# Mutating an antibody against an AraC/XylS-type helix-turn-helix domain

The target was an HTH araC/xylS-type domain-containing protein from Enterobacteriaceae, and the binder an antibody Fv.

Target sequence: MSPLRYQKWLRLNEVRRTMLNEHYDVTTAAYAVGYESLSHFRREYLRMFGESPKRDITRLRKSVGQL

Starting design: VH: EVQLVESGGGLVQPGGSLRLSCAASGFTSRYDTDHWVRQAPGKGLEWVARIVPRKGFTRYADSVKGRFTISADTSKNTAYLQMNSLRAEDTAVYYCSRTSSRGGGTLKVWGQGTLVTVSS VL: DIQMTQSPSSLSASVGDRVTITCRASQDIESALAWYQQKPGKAPKLLIYSADNLESGVPSRFSGSRSGTDFTLTISSLQPEDFATYYCQQYYKFPLTFGQGTKVEIK

In the starting design, heavy-chain Arg30, Lys55, Arg50 and Arg59 formed salt bridges with the target's Glu22, Glu14 and Glu36, while CDR-H3 lay against target Tyr24 and Asp25. The light-chain CDR-L3 touched target Tyr31 and the stretch from Glu36 to Ser39.

All structures and outcomes here came from a prediction model, not from experiments. Residues are numbered sequentially along each chain.

## Heavy-chain p.Arg102Leu and p.Gly104His

Predicted affinity fell with this CDR-H3 pair. Arg102 had grazed target His23 and Asp25, and the Gly104 backbone had hydrogen-bonded to Asp25. The variant could not be placed reliably, so neither mutation could be singled out.

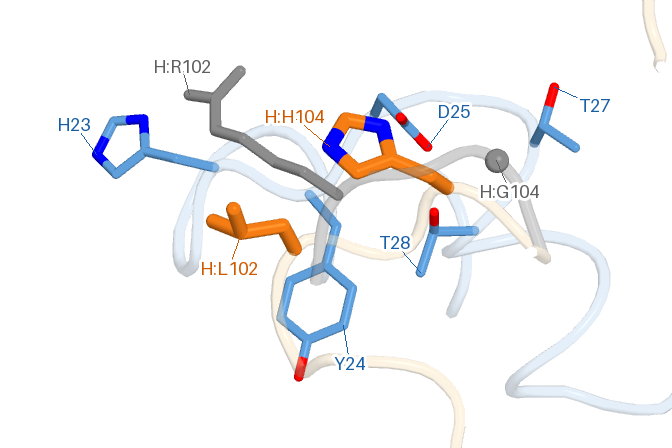
Heavy-chain p.Arg102Leu and p.Gly104His overlaid on the earlier pose near target His23 and Asp25, with old side chains gray, new ones orange and target residues blue. Only one of the repeated predictions is pictured each time, with dashes for its possible hydrogen bonds; some don't hold up in repeat predictions, and the text doesn't count them.

## Heavy-chain p.Thr33Tyr and p.Arg54Tyr

These tyrosines were predicted to be deleterious. Thr33 had brushed target Tyr31 and Ala32, and Arg54 had no steady partner. Crowding at position 33 was possible, but no dependable pose emerged.

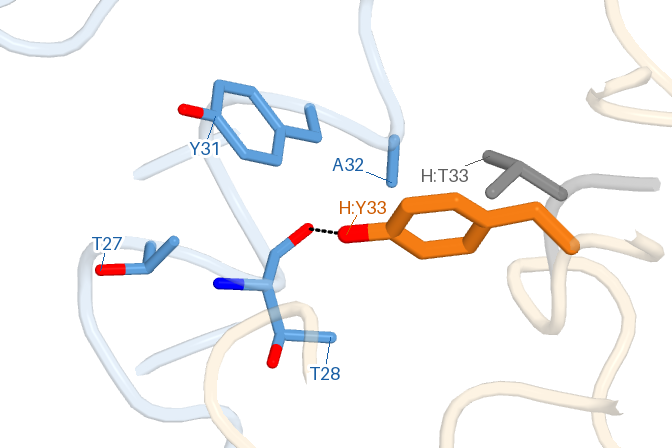
Heavy-chain p.Thr33Tyr beside target Tyr31 and Ala32.

## Heavy-chain p.Lys55Ser and p.Ser101Val

Computed binding went down. Ser101 had touched target Tyr24 and Asp25, and Lys55 had paired with target Glu14. Losing that charge may have mattered, though the new arrangement was uncertain.

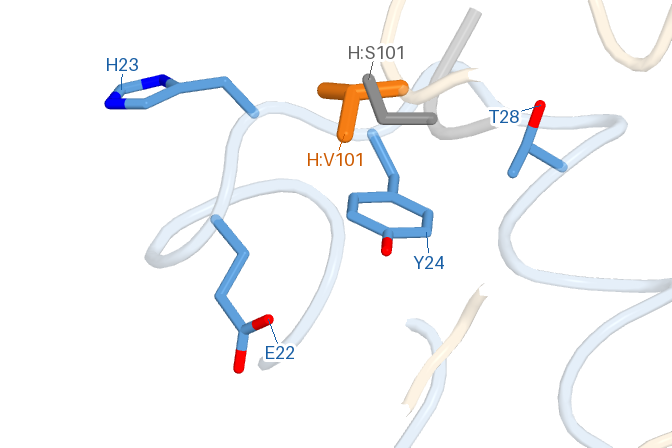
Heavy-chain p.Ser101Val near target His23 and Tyr24.

## Heavy-chain p.Gly104Gln and light-chain p.Phe94Met

This pair brought a predicted gain and became the best design so far. Gln104 kept glycine's backbone hydrogen bond to target Asp25 and added packing there. Met94 reproduced phenylalanine's contacts with target Tyr31 and Glu36, and heavy-chain Tyr31 newly reached target Thr18. Either mutation could have been responsible.

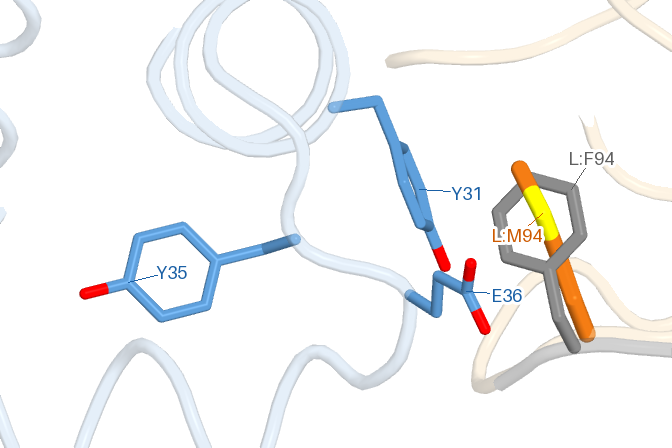
Light-chain p.Phe94Met beside target Tyr31 and Glu36.

## Heavy-chain p.Ser101Lys

Predicted affinity rose, and the lysine was carried forward. Serine had packed on target Tyr24 and bonded to the Asp25 backbone. Lysine gave up that bond but lay along both His23 and Tyr24 and hydrogen-bonded to the Glu22 backbone, while neighboring heavy-chain Arg102 gained bonds to His23 and Asp25. A long, positive side chain probably suited this acidic neighborhood.

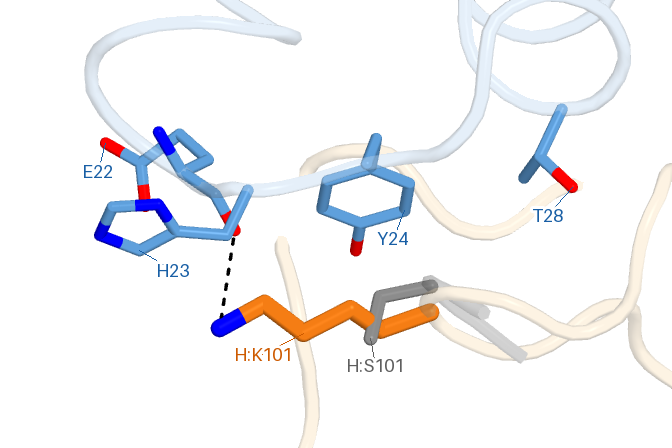
Heavy-chain p.Ser101Lys alongside target Glu22, His23 and Tyr24.

## Light-chain p.Tyr92Trp

The swap was predicted to be neutral and was not kept. Tryptophan repeated tyrosine's backbone bonds to target Tyr31 and Leu38 and its packing on Leu38 and Ser39, so the larger ring apparently added little.

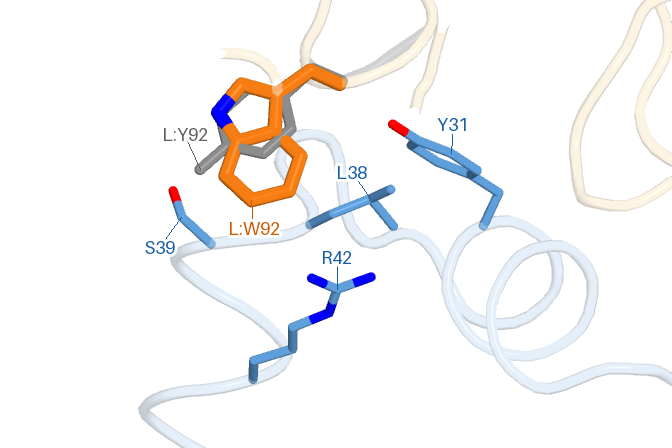
Light-chain p.Tyr92Trp next to target Leu38 and Ser39.

## Heavy-chain p.Tyr31Lys, p.Asp32Glu and p.Arg59Phe

A large predicted loss followed. Heavy-chain Tyr31 had packed on target Thr18, Glu22, Tyr24 and Ala32, Asp32 had bonded to Tyr24, and Arg59 had paired with Glu36. Phenylalanine cannot make that salt bridge, but without a trustworthy pose the cause stayed open.

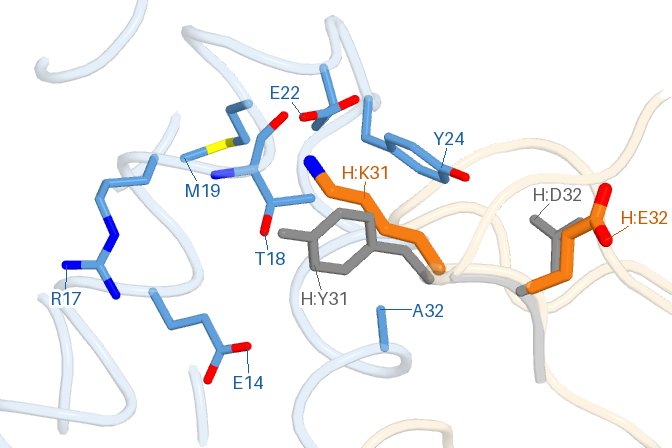
Heavy-chain p.Tyr31Lys and p.Asp32Glu overlaid on the earlier pose near target Glu22 and Tyr24.

## Heavy-chain p.Tyr31Gln and light-chain p.Met94Lys

Predicted affinity was far lower. The mutations replaced the ring lying on target Glu22 and Tyr24 and the methionine lying on target Glu36. Polar replacements may have packed less well, although the model settled on no clear arrangement.

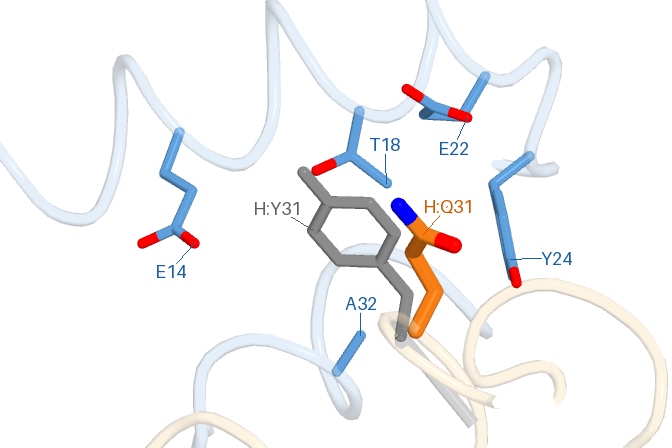
Heavy-chain p.Tyr31Gln overlaid on the earlier pose near target Thr18, Glu22 and Tyr24.

## Light-chain p.Tyr91Trp

Computed binding dropped. Tryptophan kept tyrosine's contacts with target Thr27 and Tyr31 and also reached Leu38, but light-chain Tyr92 came off target Ser39. The bigger ring may have displaced its neighbor.

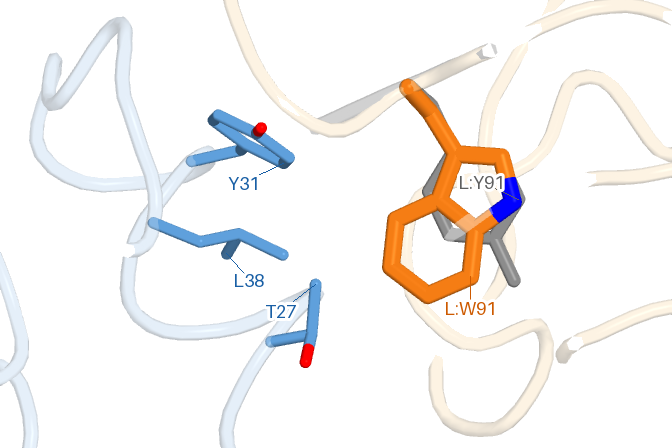
Light-chain p.Tyr91Trp among target Thr27, Tyr31 and Leu38.

## Heavy-chain p.Thr99Ser

Removing this methyl group was predicted to be deleterious. Threonine had only skimmed target Thr28, serine made no lasting contact, and heavy-chain Arg102 lost its backbone bond to target Asp25. These small differences did not clearly explain the result.

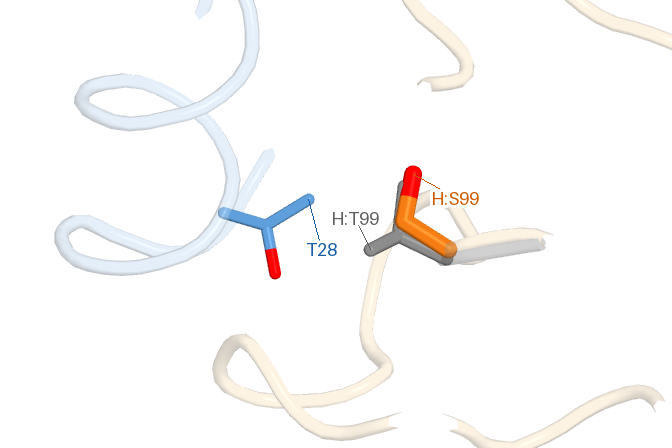
Heavy-chain p.Thr99Ser near target Thr28.

## Light-chain p.Tyr92Glu

Predicted affinity was higher, making this the best design so far. Glutamate preserved the backbone bonds to target Tyr31 and Leu38, and traded ring packing for a hydrogen bond to the Ser39 backbone and a salt bridge with Arg42. Light-chain Glu30 lost its own bridge to Arg42, so position 92 may simply have been the better place for that pairing.

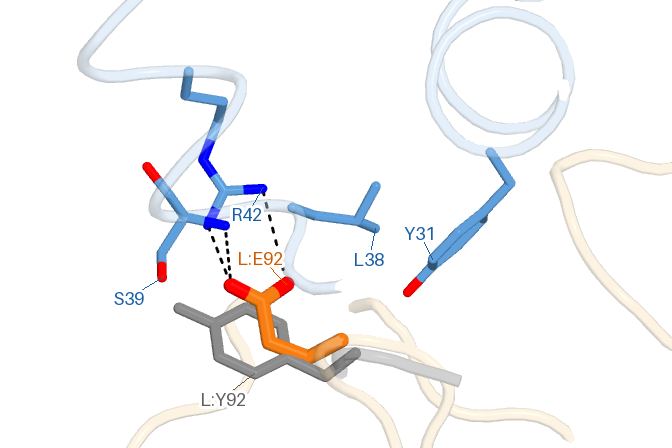
Light-chain p.Tyr92Glu beside target Ser39 and Arg42.

## Heavy-chain p.Tyr31Lys

On its own, this mutation left predicted affinity about level and was not adopted. Lysine lost tyrosine's packing on target Thr18 and Ala32, but hydrogen-bonded to Thr18, formed a salt bridge with Glu22 and stayed on Tyr24. The exchange looked even, suggesting that lysine alone had not caused the earlier triple mutant's loss.

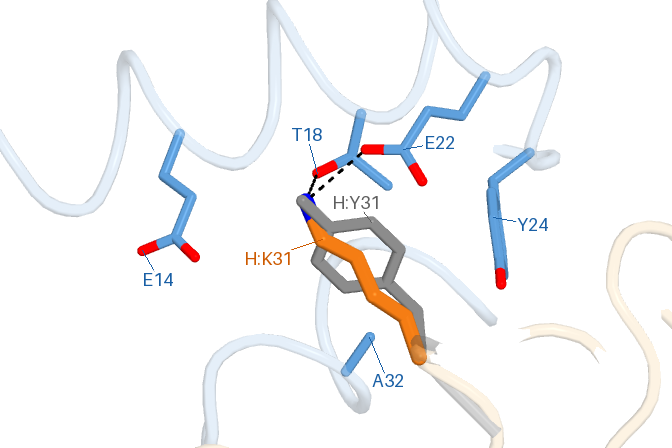
Heavy-chain p.Tyr31Lys among target Thr18, Glu22 and Tyr24.

## Heavy-chain p.Arg50Glu, p.Phe57Leu and p.Thr99Glu

Computed binding fell steeply. Arg50 had paired with target Glu36, Phe57 had covered Val33 and Gly34, and Thr99 had sat near Thr28. Repulsion between Glu50 and Glu36 was plausible, but no reliable structure separated the effects.

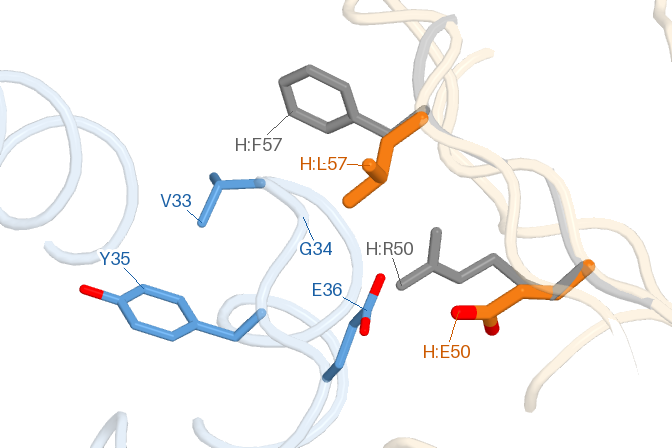
Heavy-chain p.Arg50Glu and p.Phe57Leu overlaid on the earlier pose near target Val33, Gly34 and Glu36.

## Heavy-chain p.Gly103Leu

This single mutation caused a large predicted loss. Glycine's backbone had bonded to target Asp25, whereas leucine only brushed Asp25 and Thr28. Heavy-chain Lys101 and Arg102 also lost contacts with target His23. Glycine allows tight turns and close approach, and this loop probably depended on that.

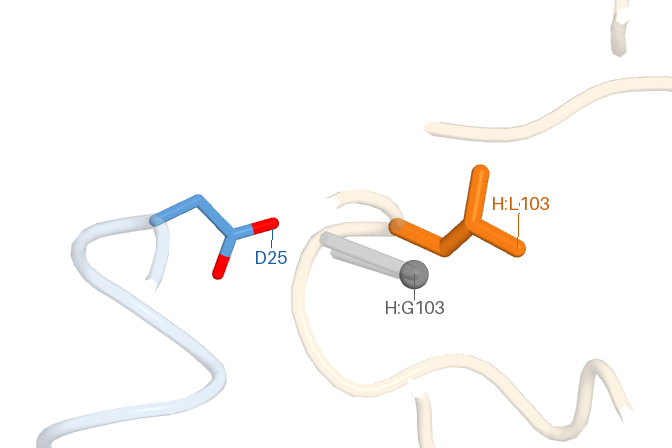
Heavy-chain p.Gly103Leu near target Asp25.

## Heavy-chain p.Gly103Tyr and p.Gly105Arg

Predicted affinity fell sharply. The glycines had made backbone hydrogen bonds to target Asp25 and Thr28, respectively. The variant's placement was unresolved, but the result fitted the idea that position 103 had little room.

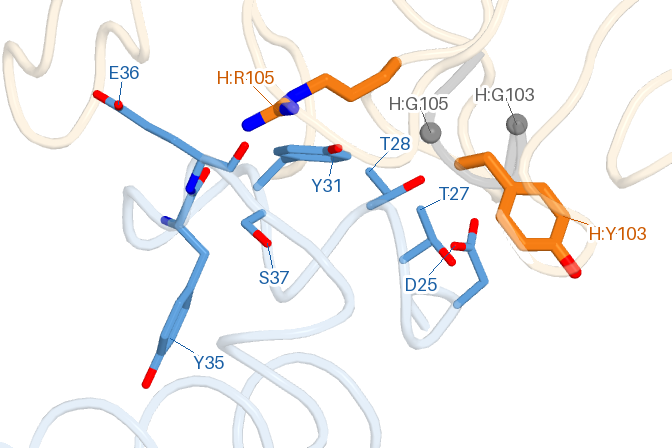
Heavy-chain p.Gly103Tyr and p.Gly105Arg overlaid on the earlier pose near target Asp25, Thr27 and Thr28.

## Heavy-chain p.Gly105Thr and light-chain p.Tyr91Met

The pair was predicted to be strongly deleterious. Thr105 kept the backbone bond to target Thr28 and added packing on Thr27 and Thr28, while Met91 lost tyrosine's packing on Thr27. Heavy-chain Lys101 let go of target Glu22 and His23, which suggested a shifted CDR-H3, though either mutation might have moved it.

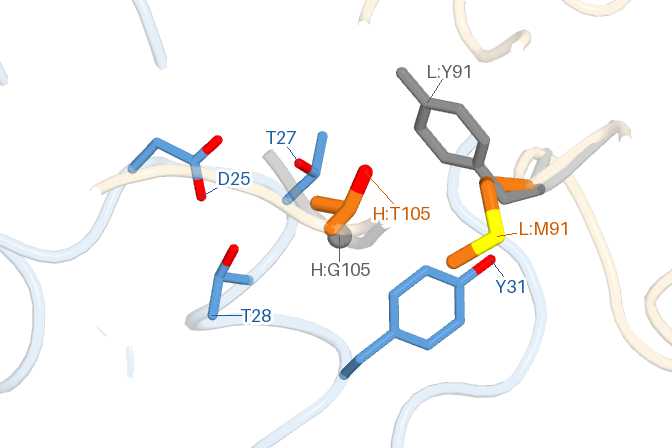
Heavy-chain p.Gly105Thr and light-chain p.Tyr91Met around target Thr27 and Thr28.

## Heavy-chain p.Gln104Gly

Computed binding barely moved with this reversion, so glutamine stayed. Glycine lost the packing on target Asp25 but kept the backbone bond to it, and bonded to Thr27 in place of Thr28. This hinted that light-chain Met94 had mattered more in their earlier joint gain.

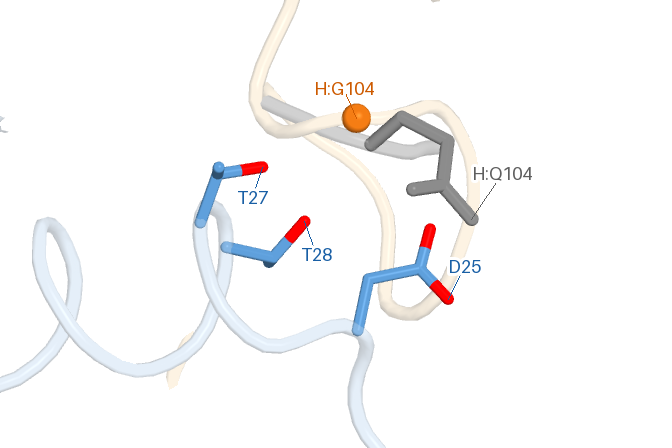
Heavy-chain p.Gln104Gly near target Asp25, Thr27 and Thr28.

## Heavy-chain p.Tyr31Lys and p.Gln104Gly with light-chain p.Leu96Trp

Together these were predicted to be beneficial, and all were kept. Lys31 again engaged target Thr18, Glu22 and Tyr24, and Gly104 held Asp25 through its backbone. Leu96 had made no steady contact, but tryptophan reached target Tyr31 and packed on it. Since each heavy-chain mutation had been neutral alone, this aromatic contact was the likeliest source of the gain, though it was never tested separately.

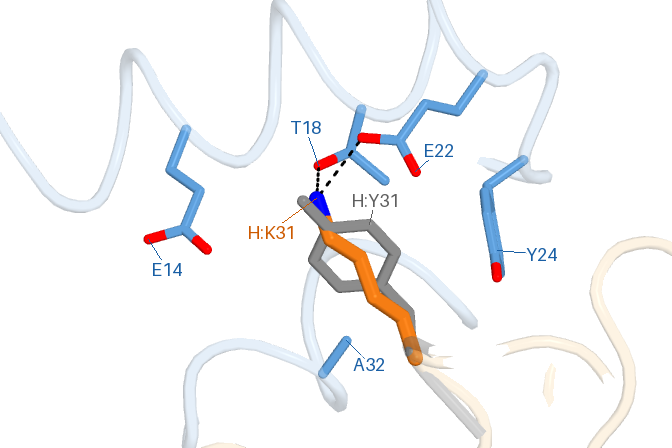
Heavy-chain p.Tyr31Lys near target Thr18, Glu22 and Tyr24.

## The resulting design

That last variant was the best overall, with a confidently modelled interface and far higher predicted affinity than the start. It carried heavy-chain p.Tyr31Lys and p.Ser101Lys, plus light-chain p.Tyr92Glu, p.Phe94Met and p.Leu96Trp.

Final design: VH: EVQLVESGGGLVQPGGSLRLSCAASGFTSRKDTDHWVRQAPGKGLEWVARIVPRKGFTRYADSVKGRFTISADTSKNTAYLQMNSLRAEDTAVYYCSRTSKRGGGTLKVWGQGTLVTVSS VL: DIQMTQSPSSLSASVGDRVTITCRASQDIESALAWYQQKPGKAPKLLIYSADNLESGVPSRFSGSRSGTDFTLTISSLQPEDFATYYCQQYEKMPWTFGQGTKVEIK

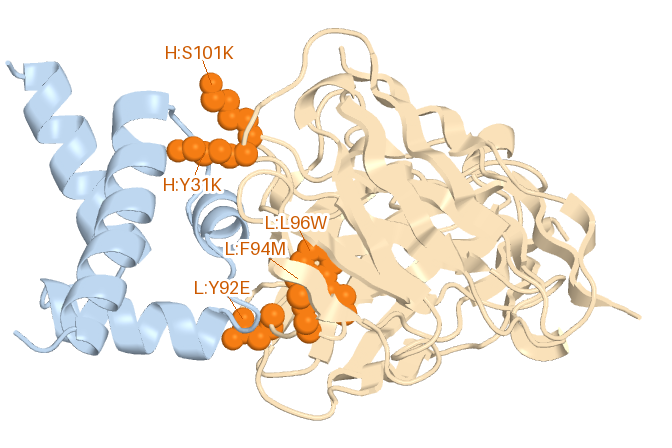
The whole final complex, with the target pale blue, the binder pale orange and side chains that differ from the start as orange spheres.

## What this target wants from a binder

The predictions favored positive heavy-chain residues facing the target's acids: Arg54 and Lys55 at Glu14, Arg59 at Glu36, and Lys101 and Arg102 along Glu22 to Asp25. Heavy-chain position 31 took lysine or tyrosine about equally well. On the light chain, glutamate at 92 did better than an aromatic ring near target Arg42, and the best design surrounded target Tyr31 with Tyr91, Met94 and Trp96.

CDR-H3 held target Asp25 and Thr28 largely through its backbone. The predictions favored glycine at heavy-chain 103 and, less certainly, at 105, while 104 accepted glycine or glutamine. They argued against bulk at 103, trimming heavy-chain Thr99 and enlarging light-chain Tyr91. Removing positive charges opposite target Glu14 or Glu36 also looked unfavorable, although that was only tried alongside other mutations.